Designing a minibinder against RNA polymerase subunit omega

A tyrosine on a helix, within reach of several binder side chains, marked the site on DNA-directed RNA polymerase subunit omega from Campylobacterota. The starting point was an 82-residue minibinder. All structures and binding effects described here came from prediction, and none was measured.

Target sequence: MQRMEEIAFKALNRVNNDRYLLANILFARIDELSKGAKPLVNMDVKKHKLTDIAMTEVAEGKIALSQIDQL

Starting binder: DEIDISAAIRSRLRRLLERLGDDGEFRLRIVTADGKTSSLTFEGEALKIVQKFAKKAEKAKNLEDILEIVSEGAELLKKLSQ

Predicted complex (target, then binder):
Amino acid sequence: MQRMEEIAFKALNRVNNDRYLLANILFARIDELSKGAKPLVNMDVKKHKLTDIAMTEVAEGKIALSQIDQL
Amino acid sequence: DEIDISAAIRSRLRRLLERLGDDGEFRLRIVTADGKTSSLTFEGEALKIVQKFAKKAEKAKNLEDILEIVSEGAELLKKLSQ
Repeated sequence: MQRMEEIAFKALNRVNNDRYLLANILFARIDELSKGAKPLVNMDVKKHKLTDIAMTEVAEGKIALSQIDQL
Repeated sequence: DEIDISAAIRSRLRRLLERLGDDGEFRLRIVTADGKTSSLTFEGEALKIVQKFAKKAEKAKNLEDILEIVSEGAELLKKLSQ
């Protein structure tokens, strides 16, 4: 498969190179994956880091930020 | 607006995140390719960790550092939730 550096580059392109935004998306998704959410890419949580799974999900357009609410 | 976040929406979301700082509370809503939505609220110590590591990722010298920085933050968030 692709190296994680190449995947990170694609993920940044999805968020217009906004690293701050990307990190927030990843933290939210990693939390979901840690609670049992199924990966939307062909990666097994037992074989891959959740960070790598979440980054790949962004890179492949499987997840995106839709809204932020201030509470 | 759409499944592709426009430049205007990204700018608004980023400014909102920066204005909240370390002591606010916010909710991220994520859409997935299967049409589902989910949300996660960041507050308290979790918010502080998320903002600290997102700022580190913004300043990282290379892409590999972003992965490591997020991994470190995620481990702290996991530890906090125990």

Target residues are labelled as such below, and all others belong to the binder. The tyrosine, target Y20, lay between the binder's first and second helices. The binder's first strand paired with the target's C-terminal strand, while its third helix ran across target M4, F9, F27 and M55. Each design was made from the best one so far, called the reference, and compared with it. Substitutions were carried forward only when a design became the new reference.

Design 1 combined I3A, L13V, R27Q and E64K, and came out behind in the prediction. In the first helix, V13 kept the leucine's contact with target I68 but no longer reached target L65 and Q67. On the strand, Q27 retained the backbone hydrogen bond to target D69 without the salt bridge. These losses may have outweighed the removal of a like charge beside target E5.

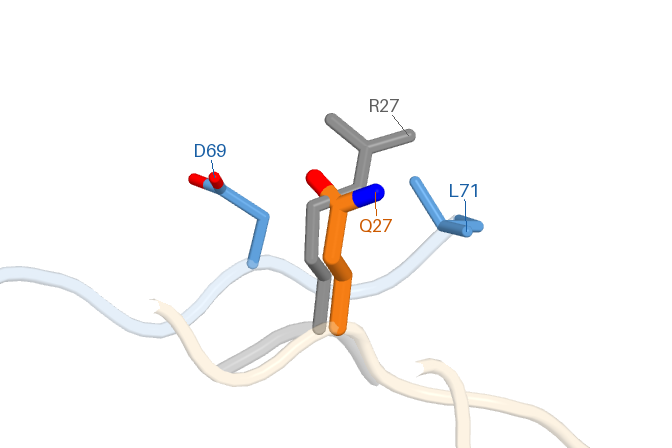
R27Q beside target D69 and L71, with the old side chain in gray, the new one in orange and target residues in blue. These views use one predicted model apiece and draw its polar contacts as dashes; the text goes by what most predictions agree on, which may be fewer bonds.

Design 2, with E2P, R10I, A60S and S71A, was favored by the calculation and became the reference. R10 had rested on target V15 and L21, whereas I10 lay against target V15 and N16. Loop residue S60 added a hydrogen bond to target R19 alongside the existing backbone one, and I3 gained contact with target G61. P2 and A71 only grazed the target. The new packing and hydrogen bonding may both have helped.

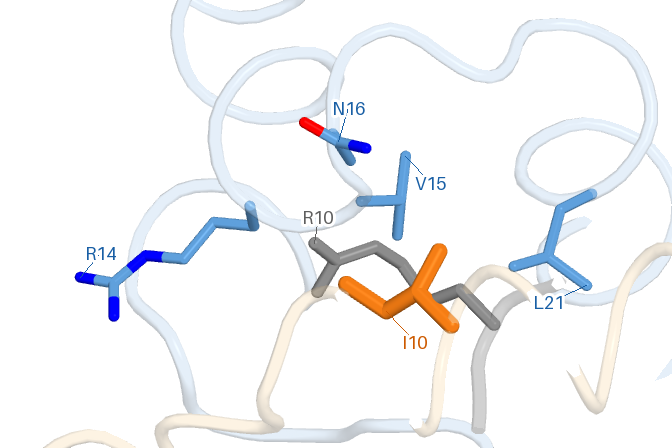
R10I with target R14, V15, N16 and L21.

In design 3, L20M, F26E, A54L and A71I were computed to be strongly unfavorable. No reliable binding arrangement emerged, so the new contacts could not be read. A54 had sat against target Y20 and F26 against target I68. Crowding by leucine and a charge beside a hydrophobic side chain were possible causes.

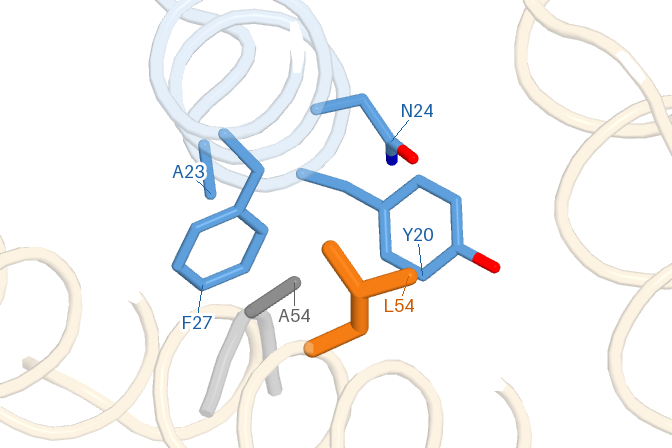
A54L near target Y20, A23, N24 and F27.

Design 4 carried I30L and A71D, came out ahead in the prediction and became the reference. On the strand, L30 kept contact with target A28 and I63 while exchanging target A64 for target R29 and L65. In the third helix, where alanine had hardly reached the target, D71 formed a salt bridge with target K49 and a hydrogen bond to target T51. A carboxylate suits that amine and hydroxyl, though either substitution could have supplied the gain.

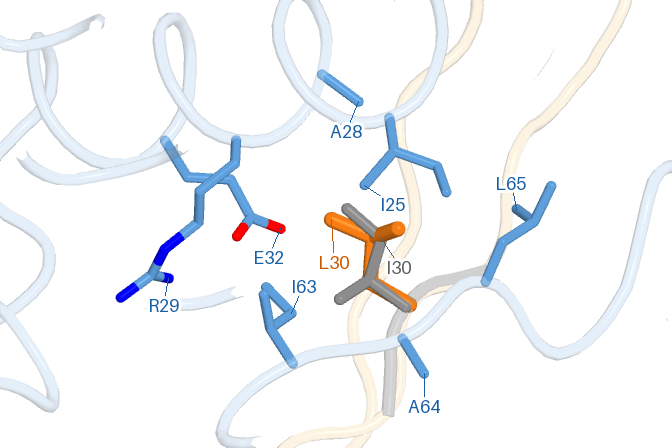
I30L among target A28, R29, I63, A64 and L65.

The calculation's verdict on design 5, with L17K, R29T, Q51R and N62S, was unfavorable. L17 had nestled among target Y20, L21, N24 and I68, but lysine retained only the tyrosine contact. T29 lost the salt bridge to target D69, and R51 lost the hydrogen bond to target Y20. Putting a charge in the largely hydrophobic surroundings of position 17 was a plausible cost.

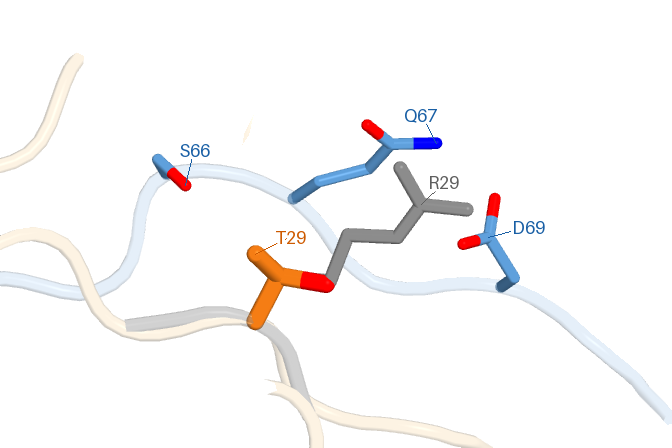
R29T beside target S66, Q67 and D69.

Design 6 paired L17I with V70I and came out about level with the reference in the prediction. I17 still met target Y20 and I68, though not target L21 or N24. In the third helix, I70 covered target A23, L26, F27 and T51 just as valine had. These conservative hydrophobic changes appeared tolerable together but were not kept.

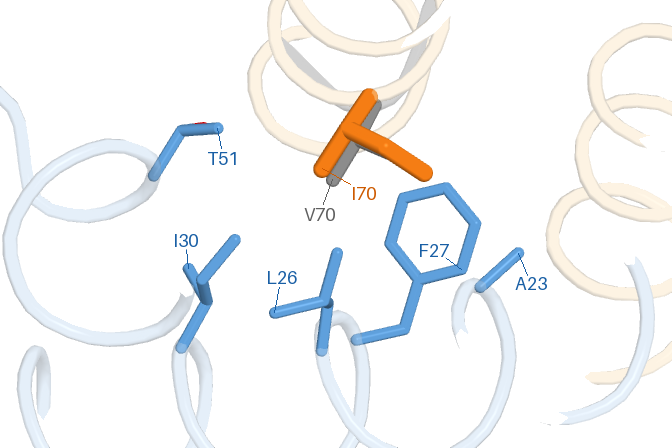
V70I against target A23, L26, F27, I30 and T51.

Design 7 introduced I3Q, T32V, A33I and F53I, and was heavily disfavored by the calculation. In the N-terminal loop, I3 had made backbone hydrogen bonds with target R14 and G61 and lain against target G61, I63 and A64. Glutamine still hydrogen-bonded to target G61 but lost the original backbone bonds and the contact with target I63 and A64. V32 also let go of target I63, while I33 and I53 preserved the earlier contacts. Loosening around target I63 may explain the result.

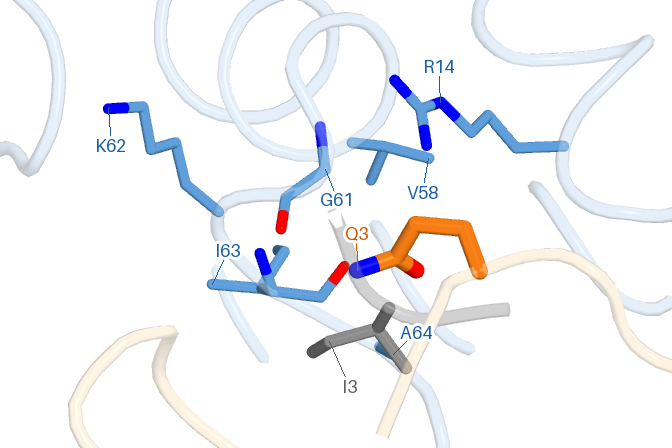
I3Q near target R14, G61, I63 and A64, with the old binder laid onto the new pose.

With I3H, E25W, L28W and V70M, design 8 came out far behind in the prediction. H3 had no lasting contact with the target, and W25 lost the backbone pairing with target L71. W28 exchanged target I68 for target A28, whereas M70 touched the same residues as valine. Weaker attachment at both ends of the target's strand was a reasonable interpretation.

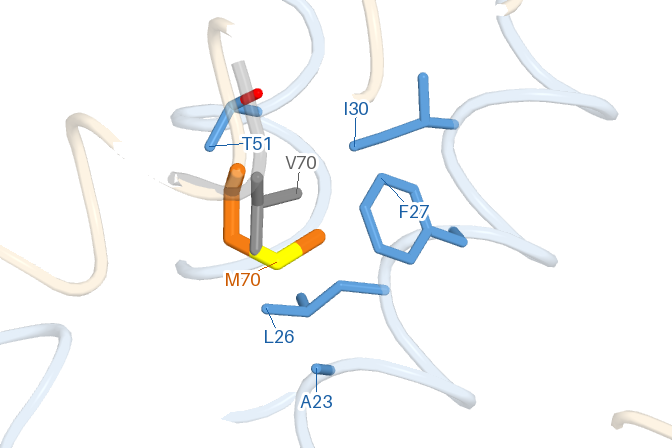
V70M with target A23, L26, F27, I30 and T51.

I3T and R14F, in design 9, were computed to be very unfavorable. Of the loop's contacts at position 3, threonine retained only target A64. In the first helix, F14 gave up the salt bridge to target D18 and lay against target Y20, N24 and I68, while I10 left target V15 and N16. The new aromatic packing apparently could not make up for these losses.

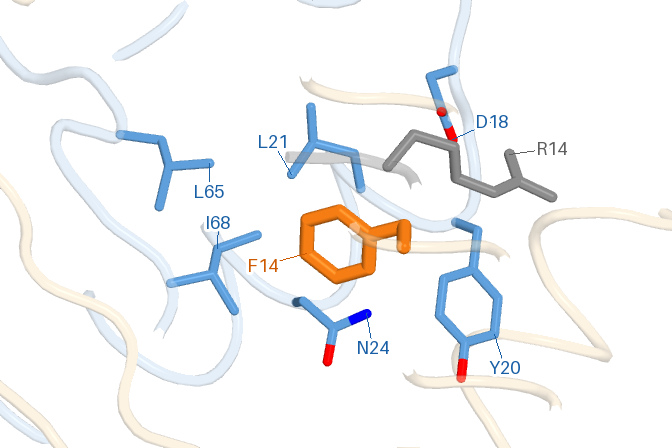
R14F among target D18, Y20, N24 and I68.

Design 10 contained A57E and I66W, and the calculation strongly disfavored it. Locally there were gains: E57 formed a salt bridge with target R19, which alanine had only brushed, and W66 extended beyond that arginine to target L22, A23 and M55. Elsewhere, however, I3 lost its hold on target R14 and G61. The larger side chains may have shifted the binder enough to disturb that loop.

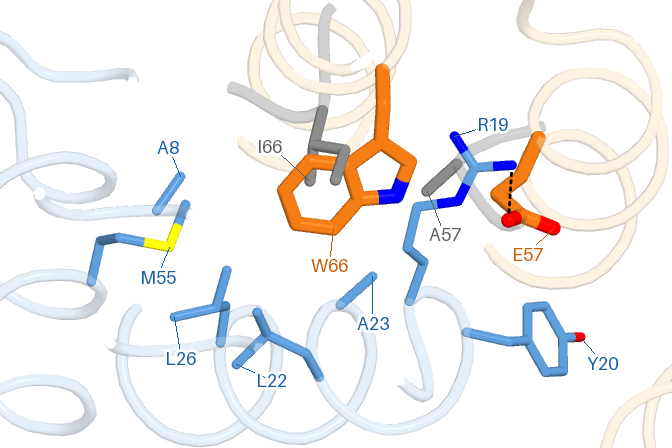
I66W and A57E near target R19, L22, A23 and M55.

For design 11, R12K and V70I were computed to be roughly neutral, leaving the reference unchanged. Neither arginine nor lysine at position 12 engaged the target steadily, and I70 again reproduced valine's contacts. I5 lost its contact with target A64 at no evident cost.

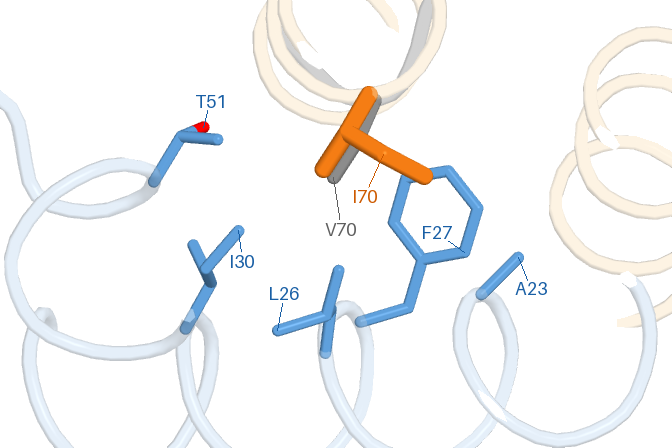
V70I beside target A23, L26, F27, I30 and T51.

Design 12, carrying R29Q and E58D, was neither favored nor disfavored by the calculation. Q29 preserved the backbone pairing with target S66 and Q67, and replaced the salt bridge to target D69 with a hydrogen bond to target S66. D58 stayed against target Y20 but brought its charge near target D18. The salt bridge at position 29 therefore seemed dispensable.

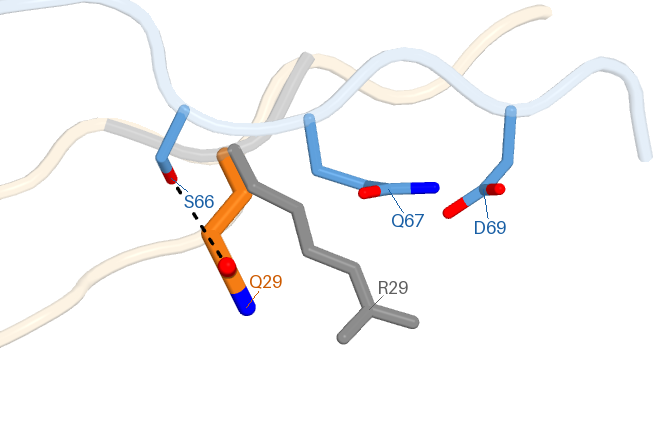
R29Q with target S66, Q67 and D69.

L30R and E64L put design 13 behind the reference in the prediction. R30 gained a salt bridge with target E32 but lost leucine's contacts with target R29 and I63, and neighboring V31 and T32 also lost packing. L64 still touched target E5, now without the like charge. Hydrophobic fit along the strand was probably worth more than the improved charge pairing.

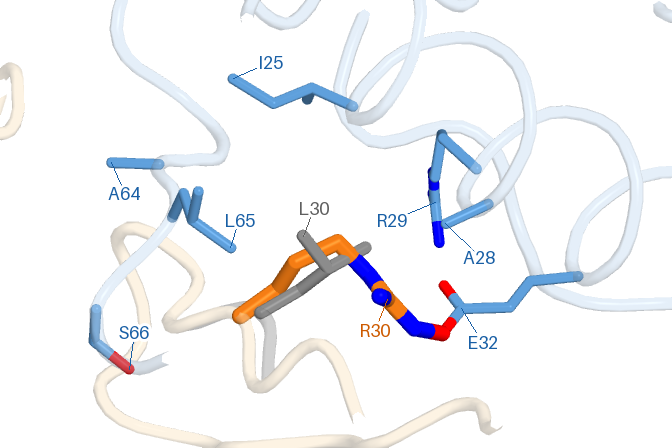
L30R among target A28, R29, E32 and L65.

Design 14 combined A57K with D71S and was computed to be strongly unfavorable. Serine lost both the salt bridge to target K49 and the hydrogen bond to target T51. K57, like alanine, only skimmed target R19, but it placed a positive charge near that arginine, and S60 lost a hydrogen bond there. Either change could have contributed.

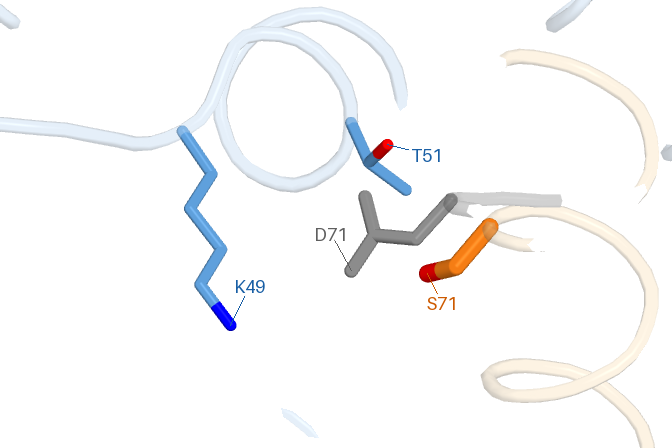
D71S beside target K49 and T51.

Design 15, with F26I and L63D, was computed to be favorable and became the reference. At the start of the third helix, L63 had leaned on target F9. Aspartate instead met target A8 and L12 and formed a salt bridge with target R19, while I66 gained contact with target L12 and M55. Position 26 made only glancing contact before and after. The new charge pair was thus the likelier explanation, although L63D was never tested alone.

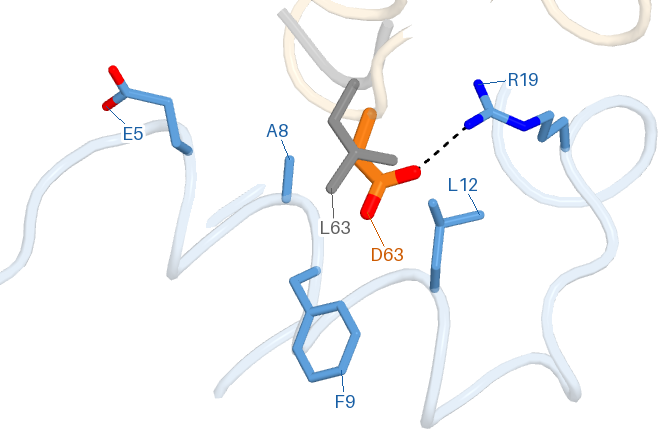
L63D with target A8, F9, L12 and R19.

P2Y, R27G, E64T and A74Q left design 16 about even with the reference in the prediction, and were not kept. G27 lost the packing against target L71 but maintained the backbone bond with target D69, suggesting that the arginine side chain was not essential here. Y2 settled against target G61, while T64 and Q74 remained on target E5 and I30, respectively.

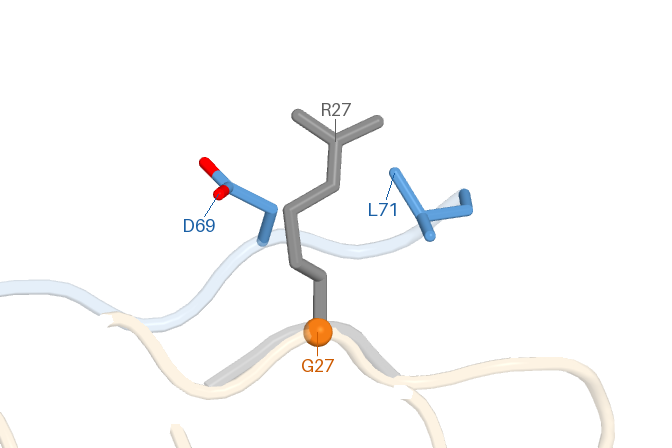
R27G next to target D69 and L71.

Design 17 introduced I5T and L67F, which together were computed to make little difference. In the third helix, F67 kept target M4 and M55, left target T51 and reached target I7, A8 and D52. T5 largely withdrew from target A64. The broader aromatic contact either added little or was offset by the loss in the loop.

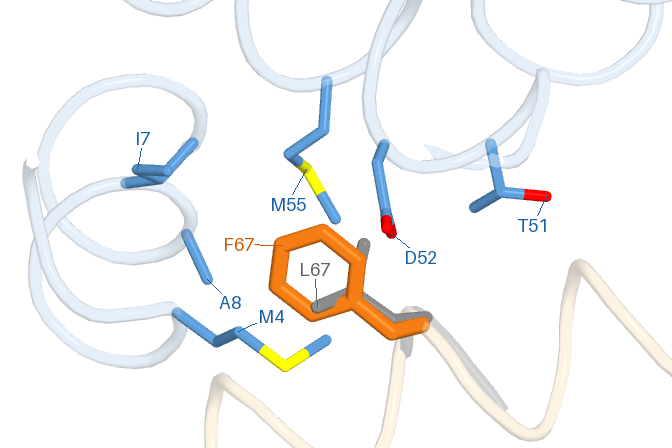
L67F among target M4, I7, A8, T51, D52 and M55.

In design 18, R14M, R27L, A33L and K55M were sharply disfavored by the calculation. M14 moved from target D18 and Y20 to target N24 and I68, losing the salt bridge as phenylalanine had. M55 stayed on target Y20, but backbone pairing disappeared between position 27 and target D69, position 33 and target K62, and I3 and target G61. This suggested a broad shift of the binder that could not be assigned to one substitution.

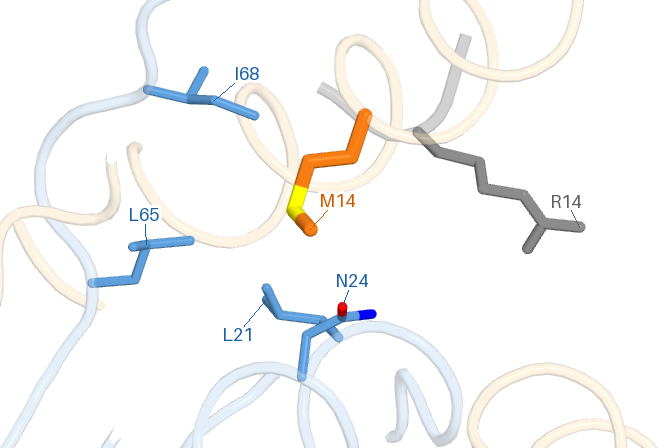
R14M near target L21, N24, L65 and I68, with the old binder laid onto the new pose.

Design 19 carried I9P and E25A, and came out behind in the prediction. Position 9 had no stable target contact in either form, and A25 kept its backbone bond and packing with target L71, so the direct contacts did not explain the result. Proline may have distorted the first helix, consistent with I3 losing its bond to target R14 and L17 parting from target L21.

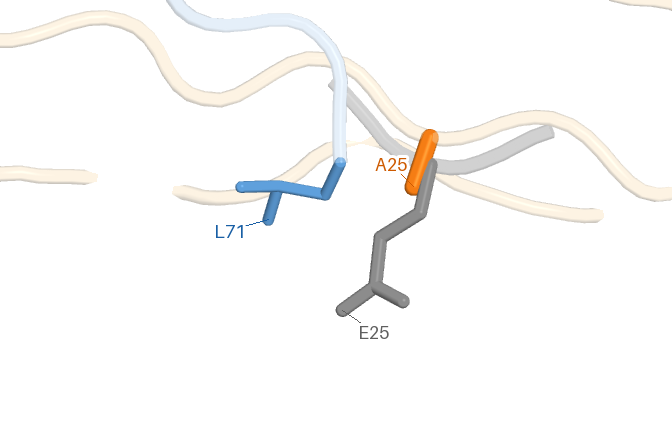
E25A beside target L71.

The best design overall was design 15, which came out far ahead of the starting binder in the prediction and had a confidently modelled interface. It carried E2P, R10I, F26I, I30L, A60S, L63D and S71D, the last by way of alanine.

Final binder: DPIDISAAIISRLRRLLERLGDDGEIRLRLVTADGKTSSLTFEGEALKIVQKFAKKAEKSKNDEDILEIVDEGAELLKKLSQ

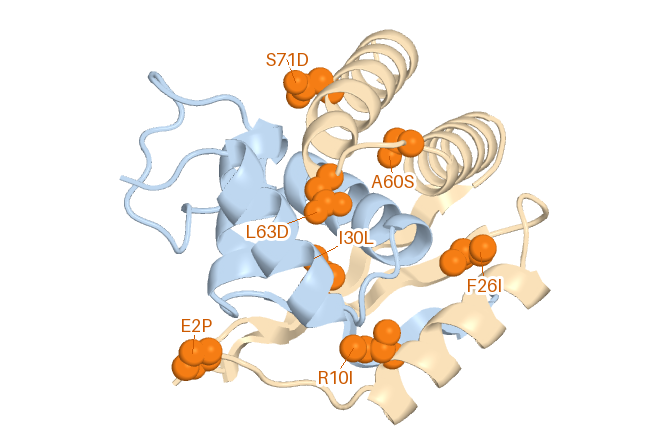
The whole final complex, with the target in pale blue, the binder in pale orange and side chains that differ from the start as orange spheres.

Against this target, the predictions favored a binder whose residues 25 to 33 paired through the backbone with the stretch from target K62 to L71, with isoleucine at position 3 securing the loop by target G61. Side chains at 27 and 29 could vary while that pairing held. Aliphatic residues at 10, 13, 17, 28 and 30 suited the surface around target V15, L21, A28, L65 and I68. Hydrophobic F42, V50, F53, V70 and L77 covered target F27, and a small A54 sat against target Y20. The preferred polar partners were R14 for target D18, D63 and S60 for target R19, and D71 for target K49 and T51.

Because substitutions always came in groups, preferences at single positions remained inferences. The calculation disfavored designs that replaced I3, removed the charge at 14 or 71, put a charge at 17 or 30, placed a long charged residue at 57, or introduced proline into the first helix. Extra packing or a new salt bridge brought no predicted benefit when the N-terminal loop or the paired strand lost its hold.